Substitutions in an antibody Fv modelled against PtsH

The starting design was an antibody Fv placed against the strands and adjoining loops of the bacterial protein PtsH. All structures and binding outcomes here were computed by a model, not measured.

Target: MTDYKILSRTTTIKNALGMHARPAAMIAKLALNATAAIWIGDGENRADASSIIDMLSLGCPKGYEVTLEAENEADMPILDSIKDIIDKGFGENLDG

Starting design: VH: QVQLVQSGAEVKKPGASVKVSCKASGYTSTKYLIHWVRQAPGQGLEWMGYINPQRGTTKYAQNFQDRVTMTRDTSISTAYMELSRLRSDDTAVYYCARDGPGPVFSRYLEYWGQGTTVTVSS VL: DIVMSQSPSSLSASVGDRVTITCKSSQSIYDSELKRNRLAWYQQKPGKSPKLLIYWASNRASGVPDRFSGSGSGTDFTLTISSLQPEDFATYYCQQSLLSVTFGQGTKLEIK

In silico complex, binder last:
């Protein structure tokens, strides 16, 4: 077993519609390739990034700061890919 | 209210294995890590590892890597810790504990089980 | 592993005293992504499970009296009890979660 390190990144929801079904599906597609869990949280609540239903329950509208965490260092490339699609607003309209 | 209820005390001989259970209630058990921590008599706290109940993934402390197995049964909201090849210095109280809330796994231990005493003696 | 060293190992104090317990980590436990120190404090009474007092170095857990406070950053952390009460007789542990999880060796607080 390798070294335990908390592997996290922080970003902000940028698309006008926030975390709806399409963004959740895009995140989940990436997260399902992870060797361990990847989590996304907004302060008091967190969801498994491989679960569309969990992420929709989180609700994150535009402007919310979210934190991503990998459980395993090997999953950092996937976590960074998820951050990238969030940073780009999921390819959606940023202004409504 | 959050509760973690552990299985009862165990007496084991050196070389045996022990499996301690931890039943969670009062929250969605798959959304939080379950950690295992032990405390030898008169000693401090020693972290053993955790399990993510949703995915069954684990992280073990280096000292326990080759002897510990953490599992779960999500249908009954129960986590298990099994320690093999027991020695007398494994005599301790074994605790399960739930990770706290927050945007990430903080690994601070918000709720604790009542502890399970494991005694290893010939 | 990050070693957590507490001082003192034990102390005696009277009801009403201000008590300070320190915890020093062998390396910084500041998480630069979250901008938080990954330090917690626990109280444990004889025969009982530990109880979380402080997380993120300075945040009181739910239900913890405001006489308990945490401070510090980087490698040096302090738990303060501003006015000691009889129920505060316990052993106190600090804990880091930046690299795995490690606990300090404990500080036993006895009431005179």
């Amino acid at each position: 077993m390798t070294d335990y390190k908390i592997l996290s990144r922080t970003t902000t929801i940028k698309n006008a519609l926030g975390m709806h079904a399409r963004p959740a599906a895009m995140i989940a597609k990436l997260a399902l390739n992870a060797t361990a869990a990847i989590w996304i949280g907004d302060g008091e609540n967190r969801a498994d990034a491989s679960s569309i239903i969990d992420m929709l329950s989180l609700g994150c509208p535009k402007g919310y700061e979210v934190t991503l965490e990998a459980e395993n260092e090997a999953d950092m490339p996937i976590l960074d890919s998820i951050k990238d699609i969030i940073d780009k607003g999921f390819g959606e309209n940023l202004d409504g | 209210q959050v509760q973690l209820v552990q299985s009862g005390a165990e007496v084991k001989k050196p070389g045996a294995s022990v499996k301690v259970s931890c039943k969670a209630s009062g929250y969605t058990s798959t959304k939080y890590l379950i950690h295992w921590v032990r405390q030898a008599p008169g000693q401090g706290l020693e972290w053993m590892g955790y399990i993510n109940p949703q995915r069954g993934t684990t992280k073990y402390a280096q000292n326990f890597q080759d002897r510990v197995t953490m599992t779960r049964d999500t249908s009954i909201s129960t986590a298990y810790m099994e320690l093999s090849r027991l020695r007398s210095d494994d005599t301790a109280v074994y605790y399960c504990a739930r990770d706290g809330p927050g945007p990430v796994f903080s690994r601070y231990l918000e709720y604790w089980g009542q502890g399970t005493t494991v005694t290893v003696s010939s | 592993d990050i070693v957590m060293s507490q001082s003192p190992s034990s102390l005696s104090a009277s009801v009403g005293d201000r008590v300070t317990i320190t915890c020093k980590s062998s390396q910084s436990i500041y998480d630069s992504e979250l901008k938080r120190n990954r330090l917690a404090w626990y109280q444990q009474k004889p025969g009982k499970s530990p109880k979380l007092l402080i997380y993120w170095a300075s945040n009181r857990a739910s239900g913890v009296p405001d006489r308990f406070s945490g401070s510090g950053s980087g490698t040096d952390f302090t738990l303060t009890i501003s006015s000691l009460q009889p129920e505060d007789f316990a052993t106190y542990y600090c804990q880091q979660s930046l690299l795995s999880v490690t606990f300090g060796q404990g500080t036993k607080l006895e009431i005179k």

Numbering is sequential along each chain. Binder residues carry VH or VL, and residues without a prefix belong to PtsH.

CDR-H3 sat centrally, with VH V104 against T67 and E69, and VH F105 against W39, R46, E69 and E71. Salt bridges joined VH K31 to D54, VH R55 to D48 and VH R107 to E69. The light chain met the target's N-terminal stretch, from Y4 to R9.

1. VL E33L replaced a CDR-L1 glutamate that rested on S8 and R9. It scored far below the starting design, which remained the running best. The variant could not be placed reliably, so its contacts are unknown. Losing an acidic group near R9 may have mattered.

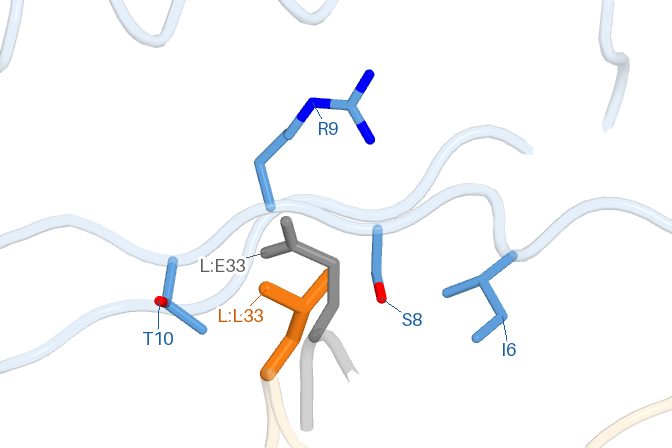
VL E33L beside I6, S8, R9 and T10, with the old side chain gray, the new one orange and target residues blue. Throughout, dashed lines are the polar contacts of just the one model drawn; some don't hold up in repeat predictions, and the text doesn't count them.

2. VH G100L added a side chain to a CDR-H3 glycine whose backbone hydrogen-bonded to R46. The substitution was predicted to weaken binding and was dropped. Leucine lost that bond and only grazed R46, suggesting that the loop needed glycine's small size or flexibility.

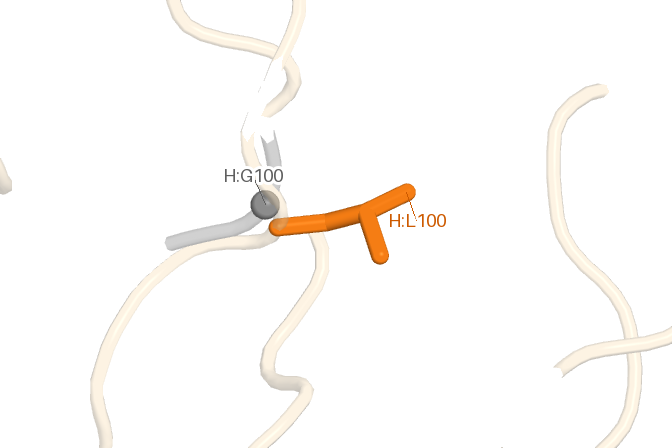
VH G100L, with no target residue near enough to be drawn.

3. VH G102D changed another CDR-H3 glycine, this one in faint contact with G43, E44, N45 and R46. It scored far below the running best, and no dependable pose emerged. Aspartate might have distorted the loop or been repelled by E44, but that is conjecture.

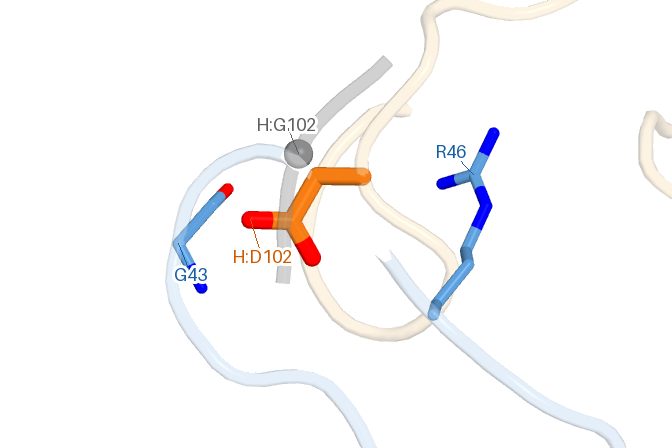
VH G102D laid onto the earlier design's pose, near G43 and R46.

4. VL L99G removed a CDR-L3 side chain that lay against Y4 and K5. This was predicted to strengthen binding, and it became the running best. Glycine only brushed Y4. Elsewhere, VH P103 shifted its packing from G43 to T67, and VH R55 and VH T57 lost contacts with A36. Removing bulk may have let the Fv resettle, though the contacts offer no clear explanation.

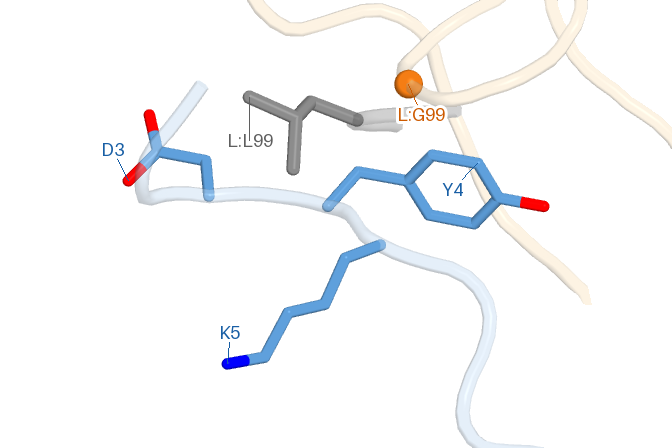
VL L99G with D3, Y4 and K5.

5. VH P103L replaced the CDR-H3 proline that now leaned on T67 and shared a backbone hydrogen bond with G43. The change was expected to hurt and was not kept. Leucine made only marginal contact with either residue, and VH K31 lost its backbone bond to R46. Proline's ring probably held the loop in a shape suited to this surface.

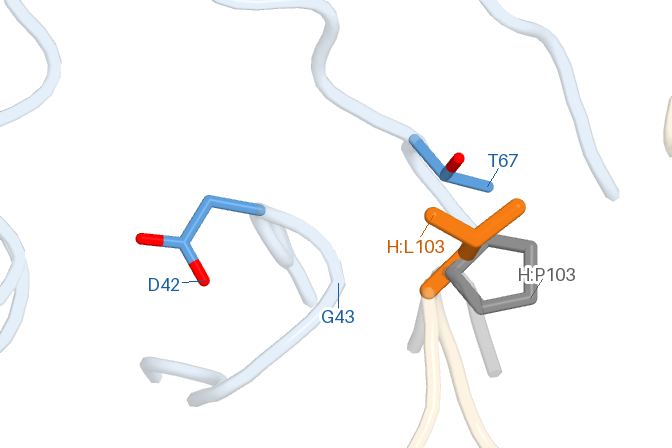
VH P103L with D42, G43 and T67.

6. VH P103V put a smaller, branched residue at the same position beside G43 and T67. It also scored below the running best. Valine skimmed G43 and R46 without keeping the backbone bond or the T67 contact. Both results suggest that hydrophobicity could not substitute for proline's geometry.

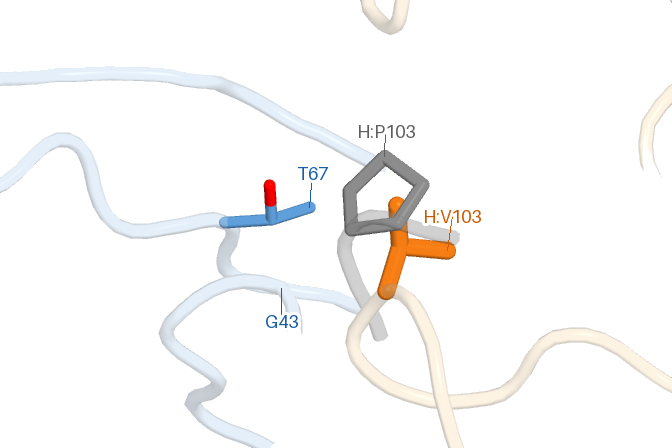
VH P103V with G43 and T67.

7. VH F105Y added a hydroxyl to the CDR-H3 ring lying against W39 and R46. Binding was predicted to weaken, so phenylalanine stayed. Tyrosine hydrogen-bonded to W39 and E71 and, through its backbone, to E69, but it left R46. VH K31 also lost its bond to R46, and VH Q54 came off W39. The new polar contacts apparently did not repay that rearrangement.

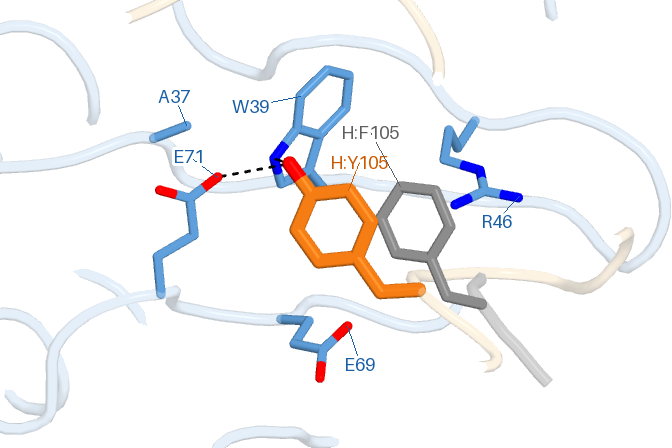
VH F105Y with A37, W39, R46, E69 and E71.

8. VH K59R exchanged a CDR-H2 lysine that touched Y4 and hydrogen-bonded to the E71 backbone. It scored level with the running best and was not adopted. Arginine lost the bond and scarcely reached Y4, while CDR-H3 gained contacts with G41, G43 and R46, which may have compensated.

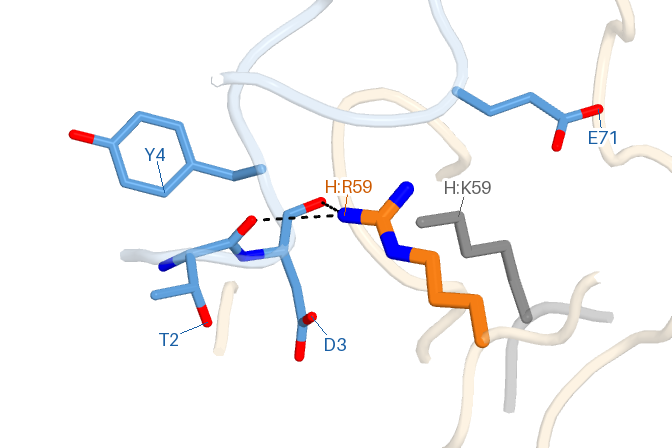
VH K59R with T2, D3, Y4 and E71.

9. VH K31E reversed the charge of the CDR-H1 lysine that formed a salt bridge with D54 and a backbone bond to R46. It was predicted to weaken binding greatly and was discarded. Both interactions disappeared, leaving a glancing contact with R46. Repulsion from D54 was a likely cause, and contacts gained elsewhere with I40, T10 and T67 did not rescue it.

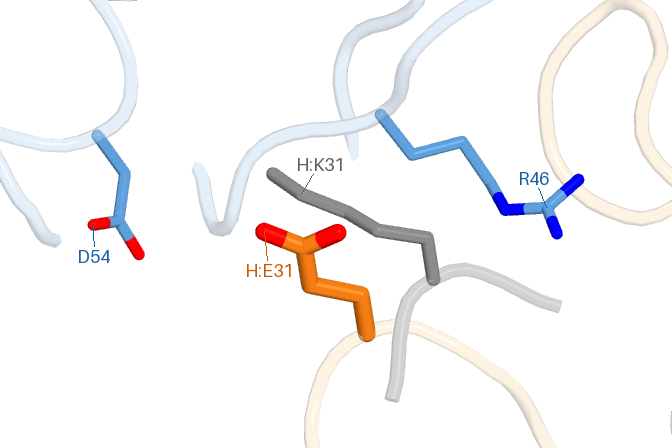
VH K31E with R46 and D54.

10. VL E33Y revisited the glutamate on S8 and R9, which by now also hydrogen-bonded to the T10 backbone. The variant scored below the running best. Tyrosine covered I6, S8 and R9 but lost the T10 bond, and the heavy chain gave up contacts with R46 and W39. Since leucine had also scored poorly here, the carboxylate probably mattered more than added nonpolar surface.

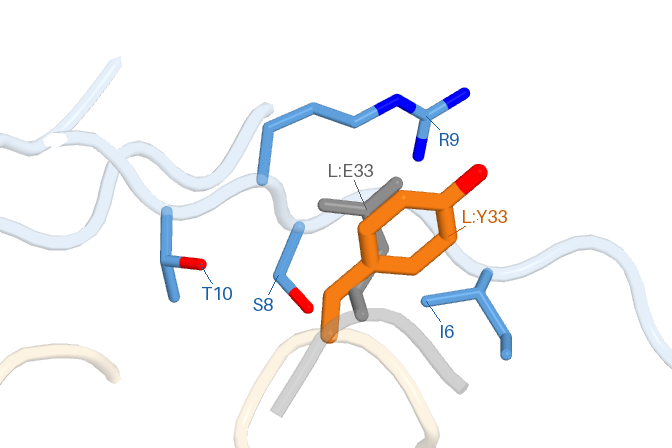
VL E33Y with I6, S8, R9 and T10.

11. VH Y32L replaced a CDR-H1 tyrosine that only lightly touched R46 in the running best. It was expected to hurt, and tyrosine was retained. Leucine touched R46 just as lightly, so the direct contacts do not explain the result. Among other shifts, VH P103 left T67, hinting that the ring helped support CDR-H3.

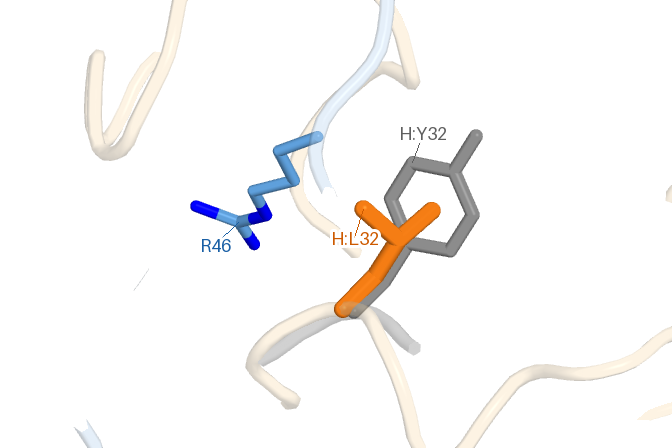
VH Y32L near R46, with the old binder laid onto the new pose.

12. VL S100L enlarged a CDR-L3 serine at the fringe of Y4. Predicted binding was essentially unchanged, and serine stayed. Leucine found no consistent partner on the target, so its extra bulk presumably had little to contribute.

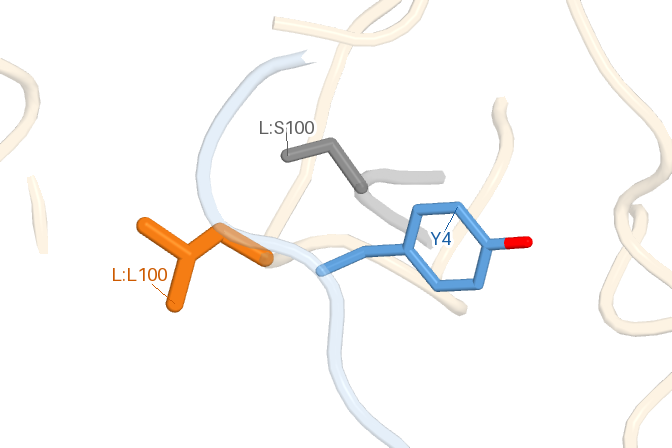
VL S100L with Y4.

13. VH Y50F removed the hydroxyl from a CDR-H2 tyrosine that had no stable target contact. It scored above the running best and was carried forward with VL L99G. Phenylalanine settled against Y4, and VL E33 gained a backbone bond to T10. In this background, the less polar ring may have fitted more easily beside Y4.

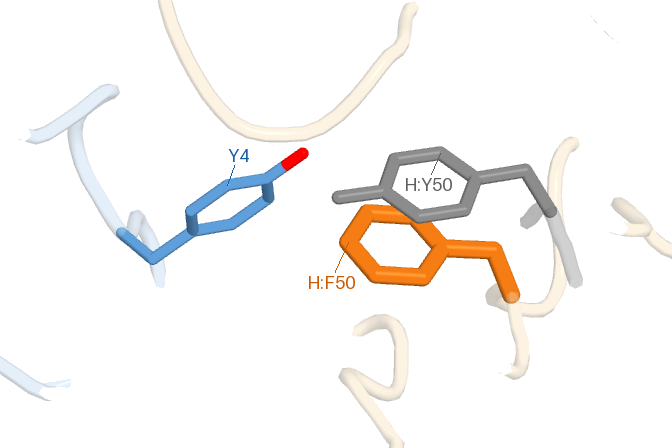
VH Y50F with Y4.

14. VH N52V replaced a CDR-H2 asparagine that contacted W39 and hydrogen-bonded to E71. The substitution was expected to help and joined the running best. Valine kept the W39 contact without the E71 bond, while VH K31 gained packing against R46 and VH V104 lost it. A compact nonpolar group beside the tryptophan was plausibly worth more than the hydrogen bond.

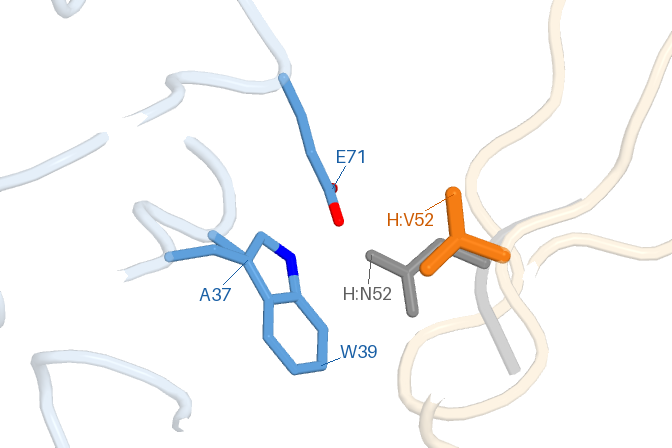
VH N52V with A37, W39 and E71.

15. VH R55Y changed the CDR-H2 arginine that lay on A37, formed a salt bridge with D48 and hydrogen-bonded to S50. It scored far below the running best. Tyrosine touched A37, W39 and D48 and hydrogen-bonded to D48, but the salt bridge and S50 bond were gone. VH V52 also left W39, and VH K31 lost contacts with R46. A neutral ring seemingly could not replace the charge, and may have displaced its neighbors.

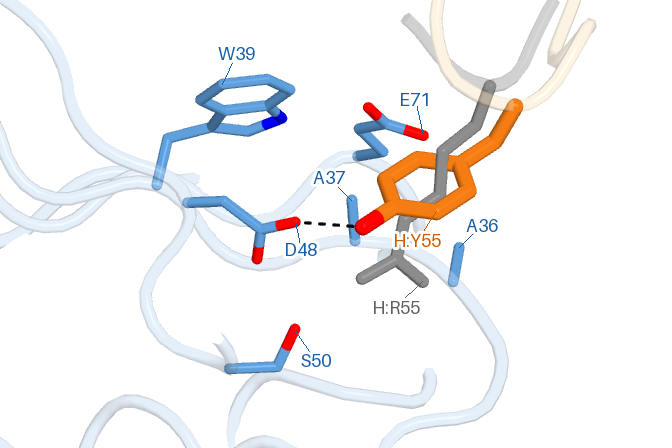
VH R55Y with A36, A37, W39, D48, S50 and E71.

16. VL G99R put a long, basic side chain where glycine had only brushed D3 and Y4. Predicted binding hardly moved, so glycine was kept. Arginine engaged those residues no more closely and made no salt bridge, although VL S100 gained a backbone bond with Y4. Small size alone therefore seems not to explain glycine's earlier advantage over leucine.

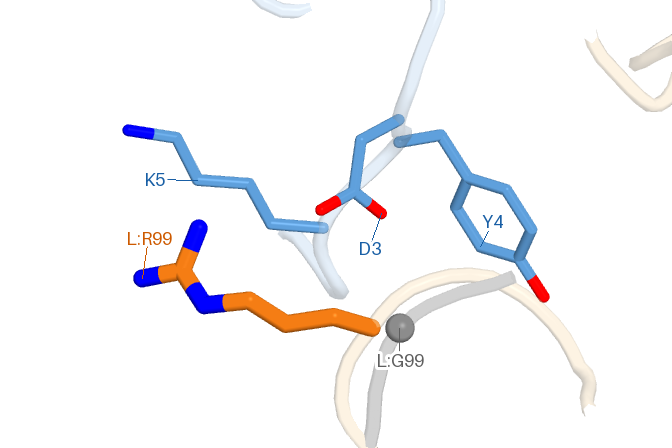
VL G99R with D3, Y4 and K5.

17. VH F50Y restored the hydroxyl to the ring resting on Y4, now with VH V52 present. It scored about the same as the running best, and phenylalanine remained. Tyrosine again lacked a stable target contact. The benefit seen in trial 13 may therefore have depended on the background, and it deserves some doubt.

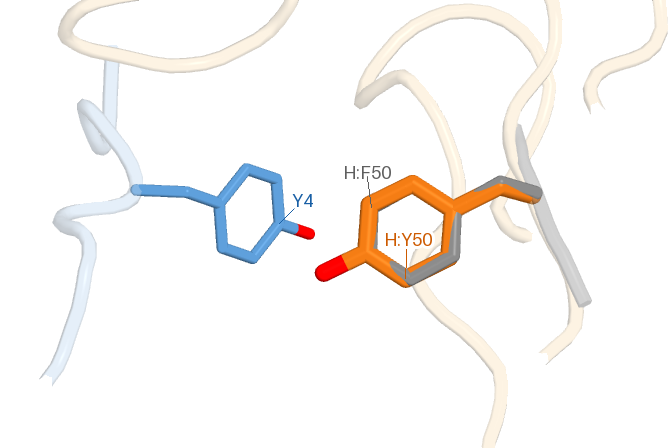
VH F50Y with Y4.

The overall best design combined VH Y50F/N52V with VL L99G. It scored far above the starting design, and its interface was predicted with confidence.

Final design: VH: QVQLVQSGAEVKKPGASVKVSCKASGYTSTKYLIHWVRQAPGQGLEWMGFIVPQRGTTKYAQNFQDRVTMTRDTSISTAYMELSRLRSDDTAVYYCARDGPGPVFSRYLEYWGQGTTVTVSS VL: DIVMSQSPSSLSASVGDRVTITCKSSQSIYDSELKRNRLAWYQQKPGKSPKLLIYWASNRASGVPDRFSGSGSGTDFTLTISSLQPEDFATYYCQQSLGSVTFGQGTKLEIK

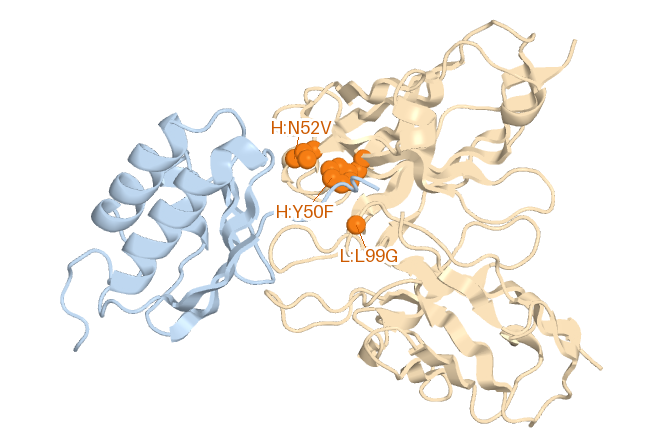
The whole final complex, with PtsH pale blue, the Fv pale orange and side chains that differ from the start as orange spheres.

Against PtsH, the predictions favored a nonpolar center with matched charges around it. At the center, VH V52, VH V104 and VH F105 gathered on W39, and valine and phenylalanine were preferred to the more polar alternatives at VH 52 and VH 105. Around it, the models favored basic side chains at VH 31 and VH 55, facing D54 and D48, and glutamate at VL 33, beside R9 and T10. VH R107 paired with E69 as well, although neither it nor VH V104 was varied.

The predictions also favored keeping VH G100, VH G102 and VH P103, probably for the shape of CDR-H3, along with the ring of VH Y32. VH 59, VL 99 and VL 100 were more tolerant, apart from leucine at VL 99, and either ring served at VH 50 in the final background. The changes to avoid were removing or reversing the charges in the salt bridges, enlarging the CDR-H3 glycines, and trading nonpolar packing near W39 for extra hydrogen bonds.